Designing a Minibinder for Centromere Protein X

The target is centromere protein X from Felidae: MEGTSGGFRKELVGKLLQLHFKDDKTKVSGDALRLMAELLKIFVVEAAIRSVRQAQAEDLALVDVDQLEKVLPQLLLDF

The starting design, our first template, is a 69-residue minibinder: ESLADAIKELFELIQEDINDLIEEIEESPDDSEEKRLLLQAVRVIKRFLERLFERQLRRAEEEEEEEEQ

Predicted complex (target, then binder):
């Protein structure tokens, strides 16, 4: 399992199921916010990795908003 | 709960998670260029998200003020 890009998406699905399995109707909105926060964390990690790769491909010593803006369109399609 | 309250709660959760991520990367024993770039990237994204959430919170508060008038 560790050799595929699909492993990352499987981990995401597993986290979503774990949050849902904690289901308590009095906490549905709180569970939704926790799920959104986990998805955003995963998105941030992926965006950061791609921004670093973009800066390296451009032979830059810095990562700036420009690199983030260049990787966001494809990242959004891949999610 | 209100939209503004939900935005504040989500922002607090994300800030905590991003700060934990930065701390985890900083605790890594390597001192590589890749570590430095990764920290920089996460800080750029953190600043971007802070501005985005602040804008969304202000819009929600403005919408509430308009309904009162």
């Amino acid at each position: 399992m560790e050799g595929t890009s699909g492993g990352f998406r499987k981990e995401l699905v597993g986290k979503l199921l774990q949050l849902h399995f904690k289901d308590d109707k009095t906490k549905v909105s709180g569970d939704a916010l926790r799920l959104m926060a986990e998805l955003l964390k995963i998105f941030v990690v992926e965006a950061a990795i791609r921004s670093v790769r973009q800066a390296q491909a451009e032979d830059l010593a810095l990562v700036d908003v420009d690199q983030l803006e260049k990787v966001l369109p494809q990242l959004l399609l891949d999610f | 709960e209100s939209l503004a309250d939900a935005i504040k709660e989500l922002f607090e959760l994300i800030q905590e998670d991003i700060n934990d991520l930065i701390e985890e990367i900083e605790e890594s024993p390597d001192d590589s260029e890749e570590k430095r770039l990764l920290l920089q990237a996460v800080r750029v994204i953190k600043r971007f998200l802070e501005r985005l959430f602040e804008r969304q919170l202000r819009r929600a508060e403005e919408e509430e003020e308009e309904e009162e008038q």

Nothing here is measured in a laboratory; every structure and every outcome is a computed prediction.

1. Problem: Is L21H+I45G an improvement or a regression in predicted binding? Solution: A large regression. In the template, Leu21 on the binder's first helix touches target Val45, while Ile45 on the second helix sits among target Val44, Ala47, Ala48 and Leu68. The variant cannot be placed reliably on the target. Histidine is more polar than leucine, and glycine removes a side chain and loosens helices, so either mutation could be responsible.

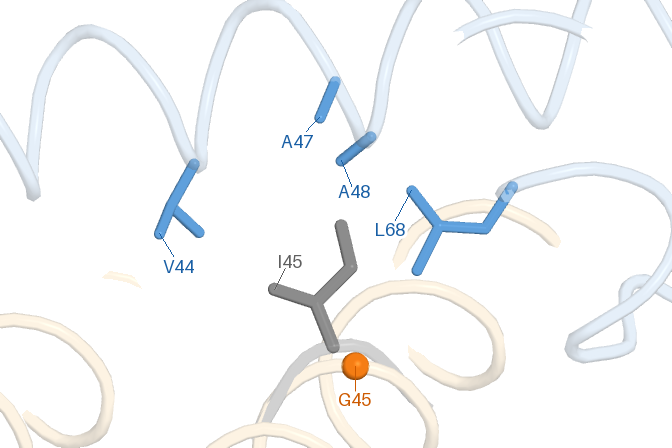
I45G laid onto the template's pose near target Val44, Ala47, Ala48 and Leu68, with the old residue gray, the new one orange and the target's residues blue. Dashes in these pictures mark polar contacts in a single prediction; the text follows the consensus of the predictions, so the two can differ.

2. Problem: Would you keep D17T or drop it? Solution: Either way, predicted binding hardly shifts, so the template stays. Binder Asp17, on the first helix, lies against target Lys41 and near the like charge of Glu38. Threonine sheds that charge and touches target Ala37, Leu40 and Lys41, while binder Glu24 gains a salt bridge to Lys41. However, binder Glu9 and Leu10 lose contacts, which may cancel the gains.

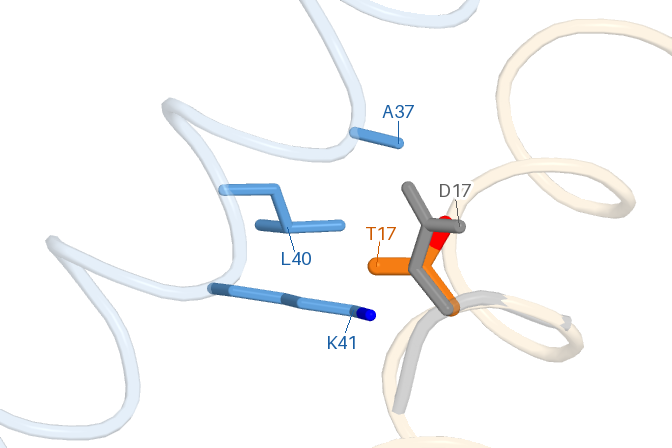
D17T near target Ala37, Leu40 and Lys41, with the old binder laid onto the new pose.

3. Problem: Does L38F make the binder bind better? Solution: Yes, predicted binding goes up, and this variant becomes the template. On the second helix, binder Leu38 touches target Ala48 and Val52; phenylalanine keeps Ala48 and trades Val52 for Ile49. The broader ring plausibly covers this nonpolar stretch of target helix more fully.

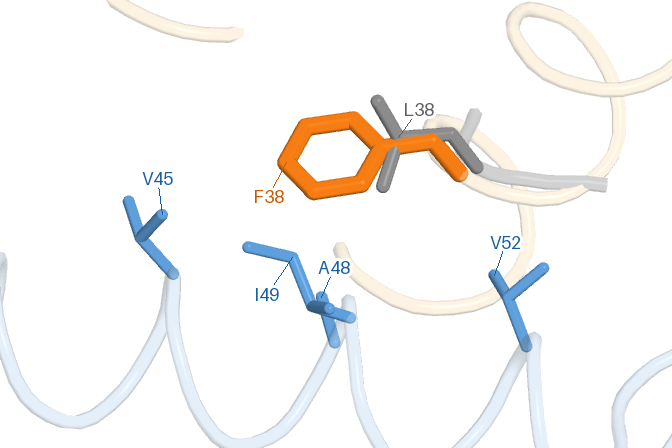
L38F beside target Val45, Ala48, Ile49 and Val52.

4. Problem: Does Q40N+F48Y reduce affinity? Solution: No, it raises the predicted affinity, and both second-helix mutations enter the template. Binder Asn40, shorter than glutamine, gives up target Leu62 but retains the hydrogen bond to the backbone of Val63. Binder Tyr48 keeps phenylalanine's contacts with target Leu68 and Leu72 and adds Val65. A less flexible hydrogen-bonding side chain or a longer aromatic one could help, but the trial cannot separate them.

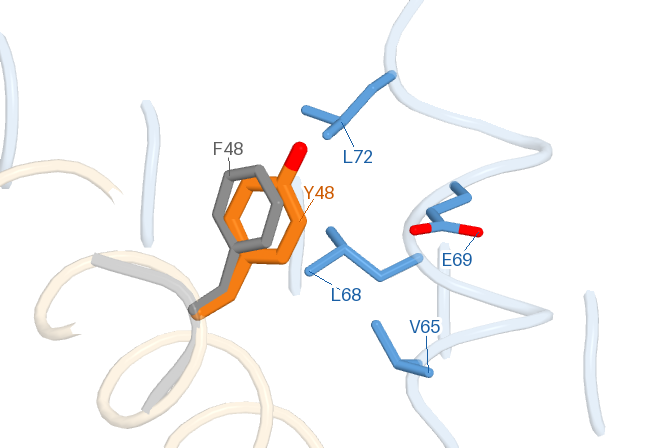
F48Y beside target Val65, Leu68, Glu69 and Leu72.

5. Problem: Is I45Y a step forward or back from the template? Solution: A long step back in predicted binding. Binder Tyr45 still meets target Val44, Ala47 and Leu68 but loses isoleucine's contact with Ala48, and nearby binder Tyr48 comes away from target Val65. The ring is probably too bulky for this hollow, even though its largely nonpolar chemistry looks suitable.

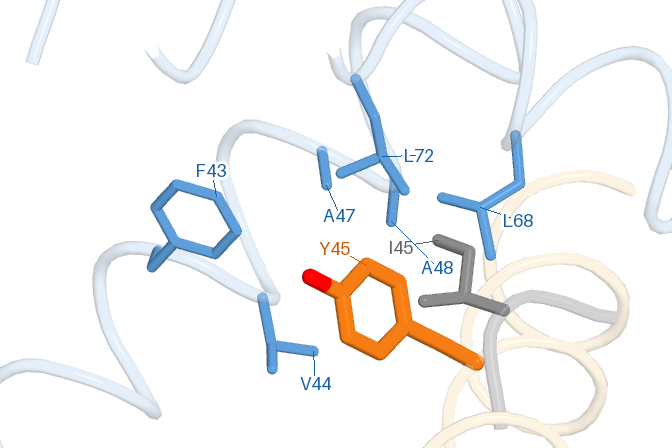
I45Y among target Phe43, Val44, Ala47, Ala48, Leu68 and Leu72.

6. Problem: Should we keep E9P+I18V or drop it? Solution: Drop it; modelled binding suffers badly. On the binder's first helix, Pro9 touches target Leu33 as glutamate does, and Val18 rests on target Val44, which isoleucine only grazes. Binder Leu10 loses target Leu40, but such small changes hardly explain the result. Proline lacks the backbone amide hydrogen and may distort the helix, although its effect is not isolated here.

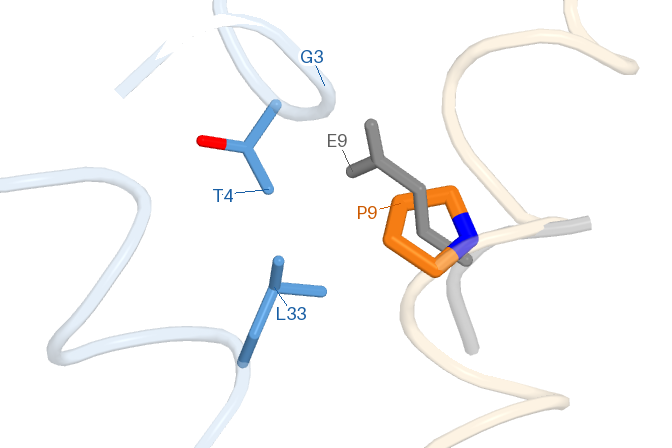
E9P near target Gly3, Thr4 and Leu33, with the old binder laid onto the new pose.

7. Problem: Does L10Q+L37E strengthen binding? Solution: No, predicted binding is far worse. In the template, binder Leu10 on the first helix meets target Met36, Ala37 and Leu40, and binder Leu37 on the second meets target Val52 and Leu62. No trustworthy arrangement emerges for the variant. Putting polar groups against two greasy patches probably weakens the hold of both helices, though each mutation's share is unknown.

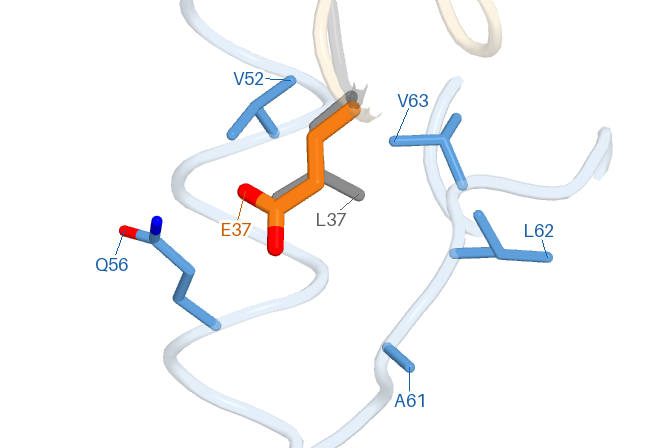
L37E with target Val52, Gln56, Ala61, Leu62 and Val63.

8. Problem: Does V44A lower affinity for the target? Solution: Yes, computed affinity falls sharply. Binder Val44, on the second helix, lies against target Asp64 and Val65, and alanine still reaches both. Yet the first helix changes partners: binder Glu9 and Leu13 leave target Leu33 for Lys15 and Leu12, and binder Leu10 loses target Leu40. Valine's extra bulk may help seat the whole binder.

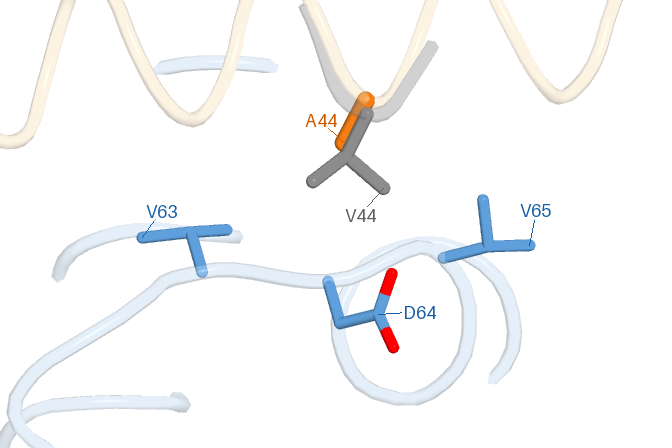
V44A near target Val63, Asp64 and Val65, with the old binder laid onto the new pose.

9. Problem: In terms of binding, is I45D an improvement or a regression? Solution: Neither; it is predicted to perform on par, and the template keeps Ile45. Aspartate loses target Ala47 and Leu68 but stays against target Val44 and hydrogen-bonds to the backbone of Ala48. Meanwhile, the binder's own Val44 picks up target Val63 and Leu68. A charge in nonpolar surroundings is usually costly, so the modest size and new contacts presumably compensate.

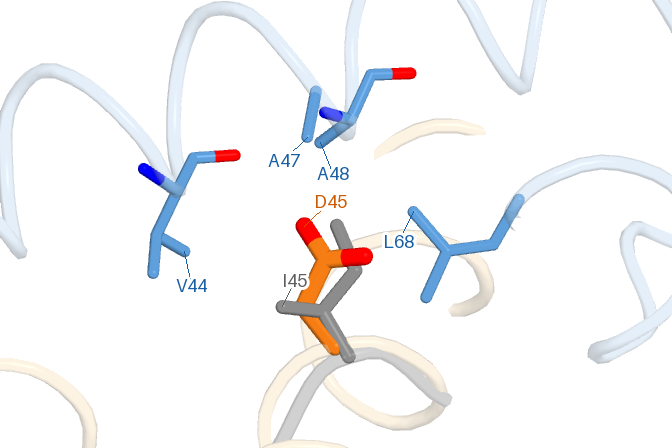
I45D among target Val44, Ala47, Ala48 and Leu68.

10. Problem: Would you adopt L37G or discard it? Solution: Discard it; predicted binding weakens greatly. Binder Leu37 spans target Val52 in a helix and Leu62 in a loop, whereas glycine only brushes Val52. The binder shifts, and its Asn40 no longer nestles against target Val63. Lost nonpolar contact and a more flexible backbone are both likely contributors.

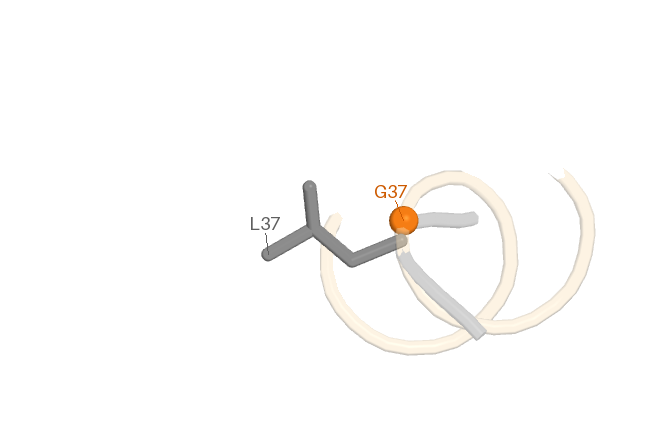
L37G, with the old binder laid onto the new pose and no target residue near enough to draw.

11. Problem: Does F11L help the binder hold its target? Solution: Yes, predicted binding improves, and Leu11 joins the template. Neither side chain at this first-helix position makes lasting contact with the target, although binder Ile18 now settles against target Val44. Direct contacts do not explain the gain; perhaps leucine lets the binder's helices sit together a little differently.

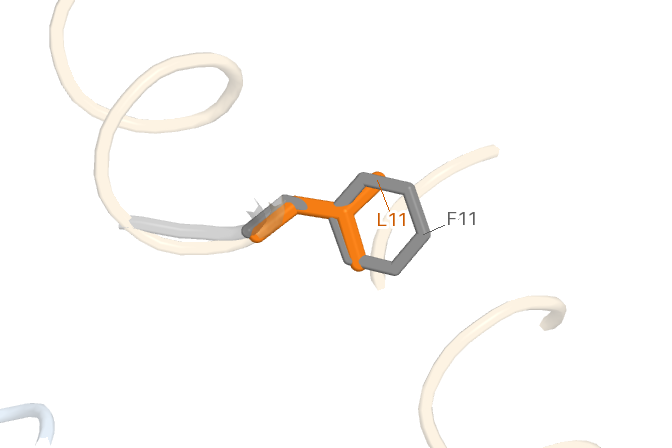
F11L, with no target residue near enough to draw.

12. Problem: Does L37Q+I45V reduce affinity? Solution: No, it leaves the expected affinity about as it is, and neither mutation is carried forward. Binder Leu37 by now touches target Val52, Gln56, Leu62 and Val63. Glutamine loses the last two but keeps Val52 and hydrogen-bonds to target Gln56 and the backbone of Ala61, which may repay the loss. Binder Val45, branched and nonpolar like isoleucine, keeps all the same partners.

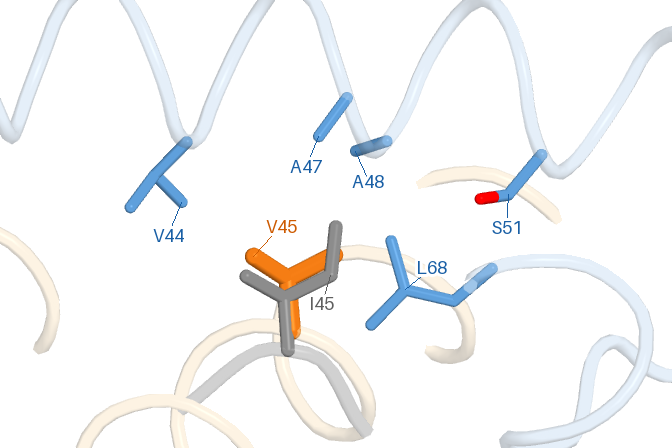
I45V among target Val44, Ala47, Ala48, Ser51 and Leu68.

13. Problem: Is I14V better or worse than the template? Solution: Neither; modelled binding is comparable, so Ile14 stays. This first-helix residue touches target Leu40 and Lys41, while valine touches Ala37 and Leu40. The site seems to accept a slightly smaller branched side chain by exchanging one neighbour for another.

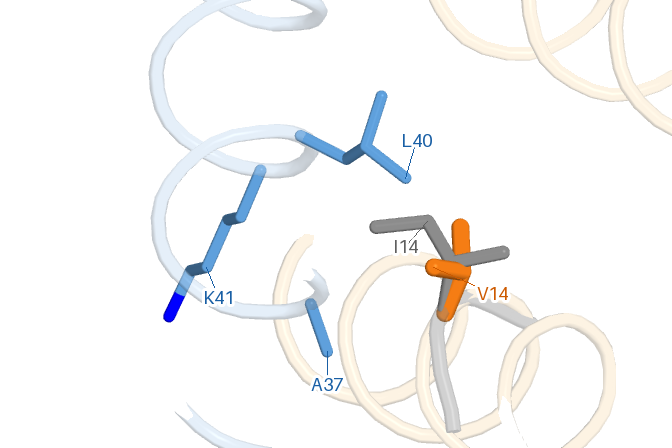
I14V beside target Ala37, Leu40 and Lys41.

14. Problem: Would you keep I14V+L37E or drop it? Solution: Drop it; predicted binding suffers heavily. Binder Val14 makes the same contacts as when it is tolerated alone, which points to Glu37. Glutamate retains target Val52 and hydrogen-bonds to Gln56 but loses Leu62 and Val63, and binder Arg36, Asn40 and Val44 also lose contacts with that loop. Since the similarly sized glutamine is tolerated in trial 12, the negative charge is the likely difficulty.

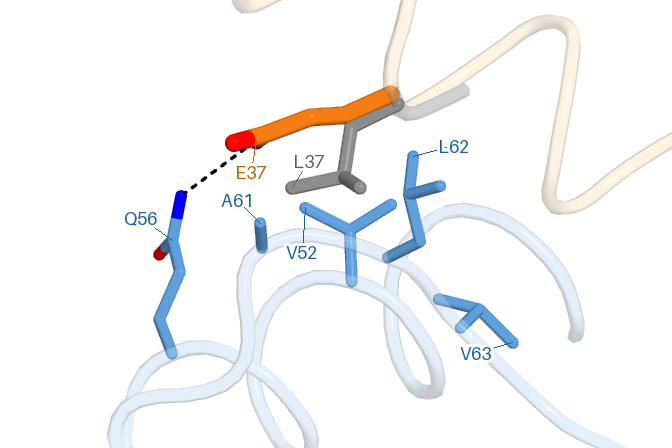
L37E beside target Val52, Gln56, Ala61, Leu62 and Val63.

15. Problem: Does E68A make binding any better? Solution: No, predicted binding stays about the same, and the template is unchanged. Binder position 68 lies at the far end of the second helix, where neither glutamate nor alanine consistently reaches the target. Removing a charge there apparently matters little.

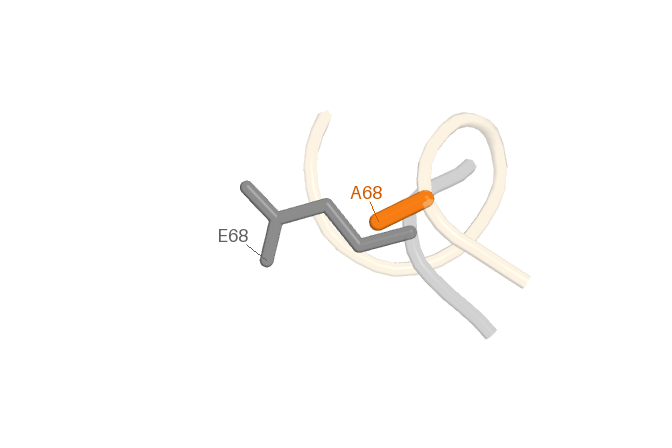
E68A, with the old binder laid onto the new pose and no target residue in range.

16. Problem: Does D20E weaken affinity? Solution: No, computed affinity holds roughly level, and the template retains Asp20. This first-helix mutation keeps the negative charge and lengthens the side chain by one carbon. Neither residue finds a stable partner on the target, so there seems little to gain or lose.

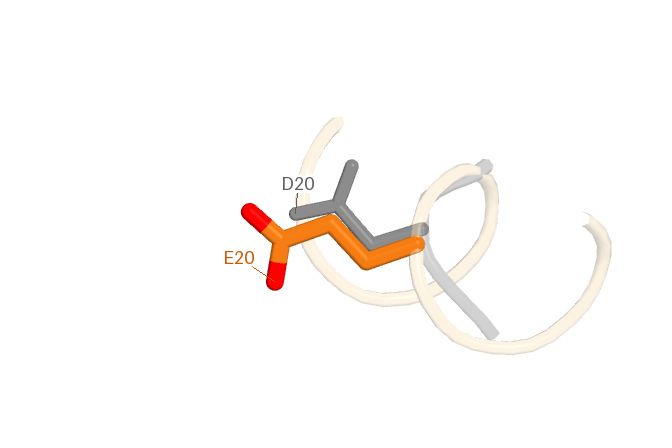
D20E, with the old binder laid onto the new pose and no target residue close enough to show.

17. Problem: Is Q56M an improvement or a regression? Solution: Neither; predicted binding is on par, and the template stands. The binder's Gln56, on the second helix, has no persistent contact with the target, and neither does methionine. A more hydrophobic side chain presumably offers little without a surface to cover.

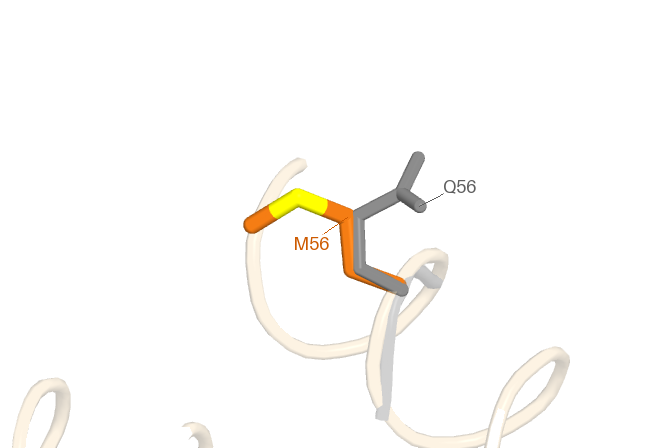
Q56M, with no target residue close enough to show.

18. Problem: Would you keep or drop D17T on the present template? Solution: Either way, predicted binding barely moves, and Asp17 stays. Binder Asp17 now forms a salt bridge with target Arg34, which threonine exchanges for contacts with Ala37, Leu40 and Lys41. As in trial 2, binder Leu21 and Glu24 gain contacts while Glu9 and Leu10 lose some. One end of the first helix appears to gain what the other gives up.

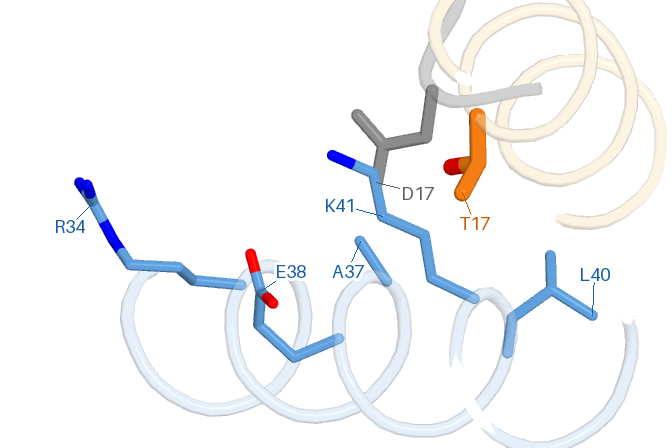
D17T beside target Arg34, Ala37, Glu38, Leu40 and Lys41.

The best design carries F11L+L38F+Q40N+F48Y and is predicted to bind far better than the starting design, with a confidently modelled interface: ESLADAIKELLELIQEDINDLIEEIEESPDDSEEKRLFLNAVRVIKRYLERLFERQLRRAEEEEEEEEQ

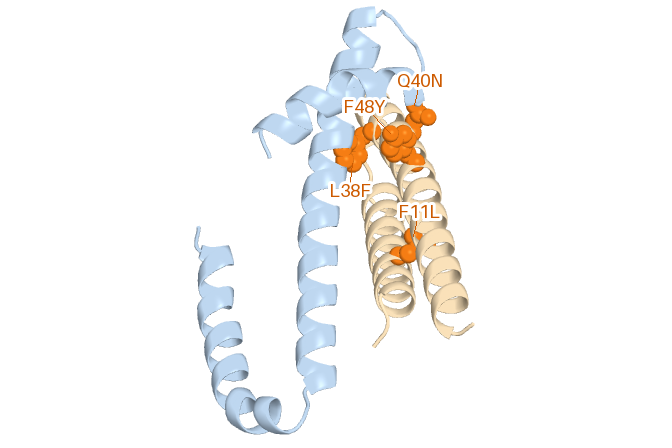
The whole final complex, with the target pale blue, the binder pale orange and the side chains that differ from the start as orange spheres.

What, then, does this target want from a binder? The predictions favor a mostly nonpolar face spread over two helices. On the first, binder Leu10, Leu13, Ile14 and Ile18 follow the target helix from Leu33 to Val44. Binder position 14 also accepts valine, and position 17 takes aspartate or threonine. Leucine is favored over phenylalanine at binder position 11, apparently for an indirect reason.

On the second helix, the predictions favor phenylalanine at position 38, against target Ala48 and Ile49, and valine over alanine at position 44. Binder Arg36 and Asn40 hydrogen-bond to the target's loop backbone, binder Ala41 fits against target Ala48 and Val63, and binder Tyr48 covers target Val65, Leu68 and Leu72; the benefit of Asn40 and Tyr48 is known only as a pair. Binder position 37 suits an uncharged side chain long enough to reach the loop: leucine, or glutamine in the company of I45V. Position 45 seems to need moderate size more than strict hydrophobicity, since even aspartate is tolerated.

The predictions argue against glycine or glutamate at binder position 37, alanine at 44 and a ring as large as tyrosine's at 45. Proline at 9, glutamine at 10, histidine at 21 and glycine at 45 are also suspect, though each appears only alongside another mutation. The changes tried at binder positions 20, 56 and 68, which lack steady target contacts, leave predicted binding much as it is.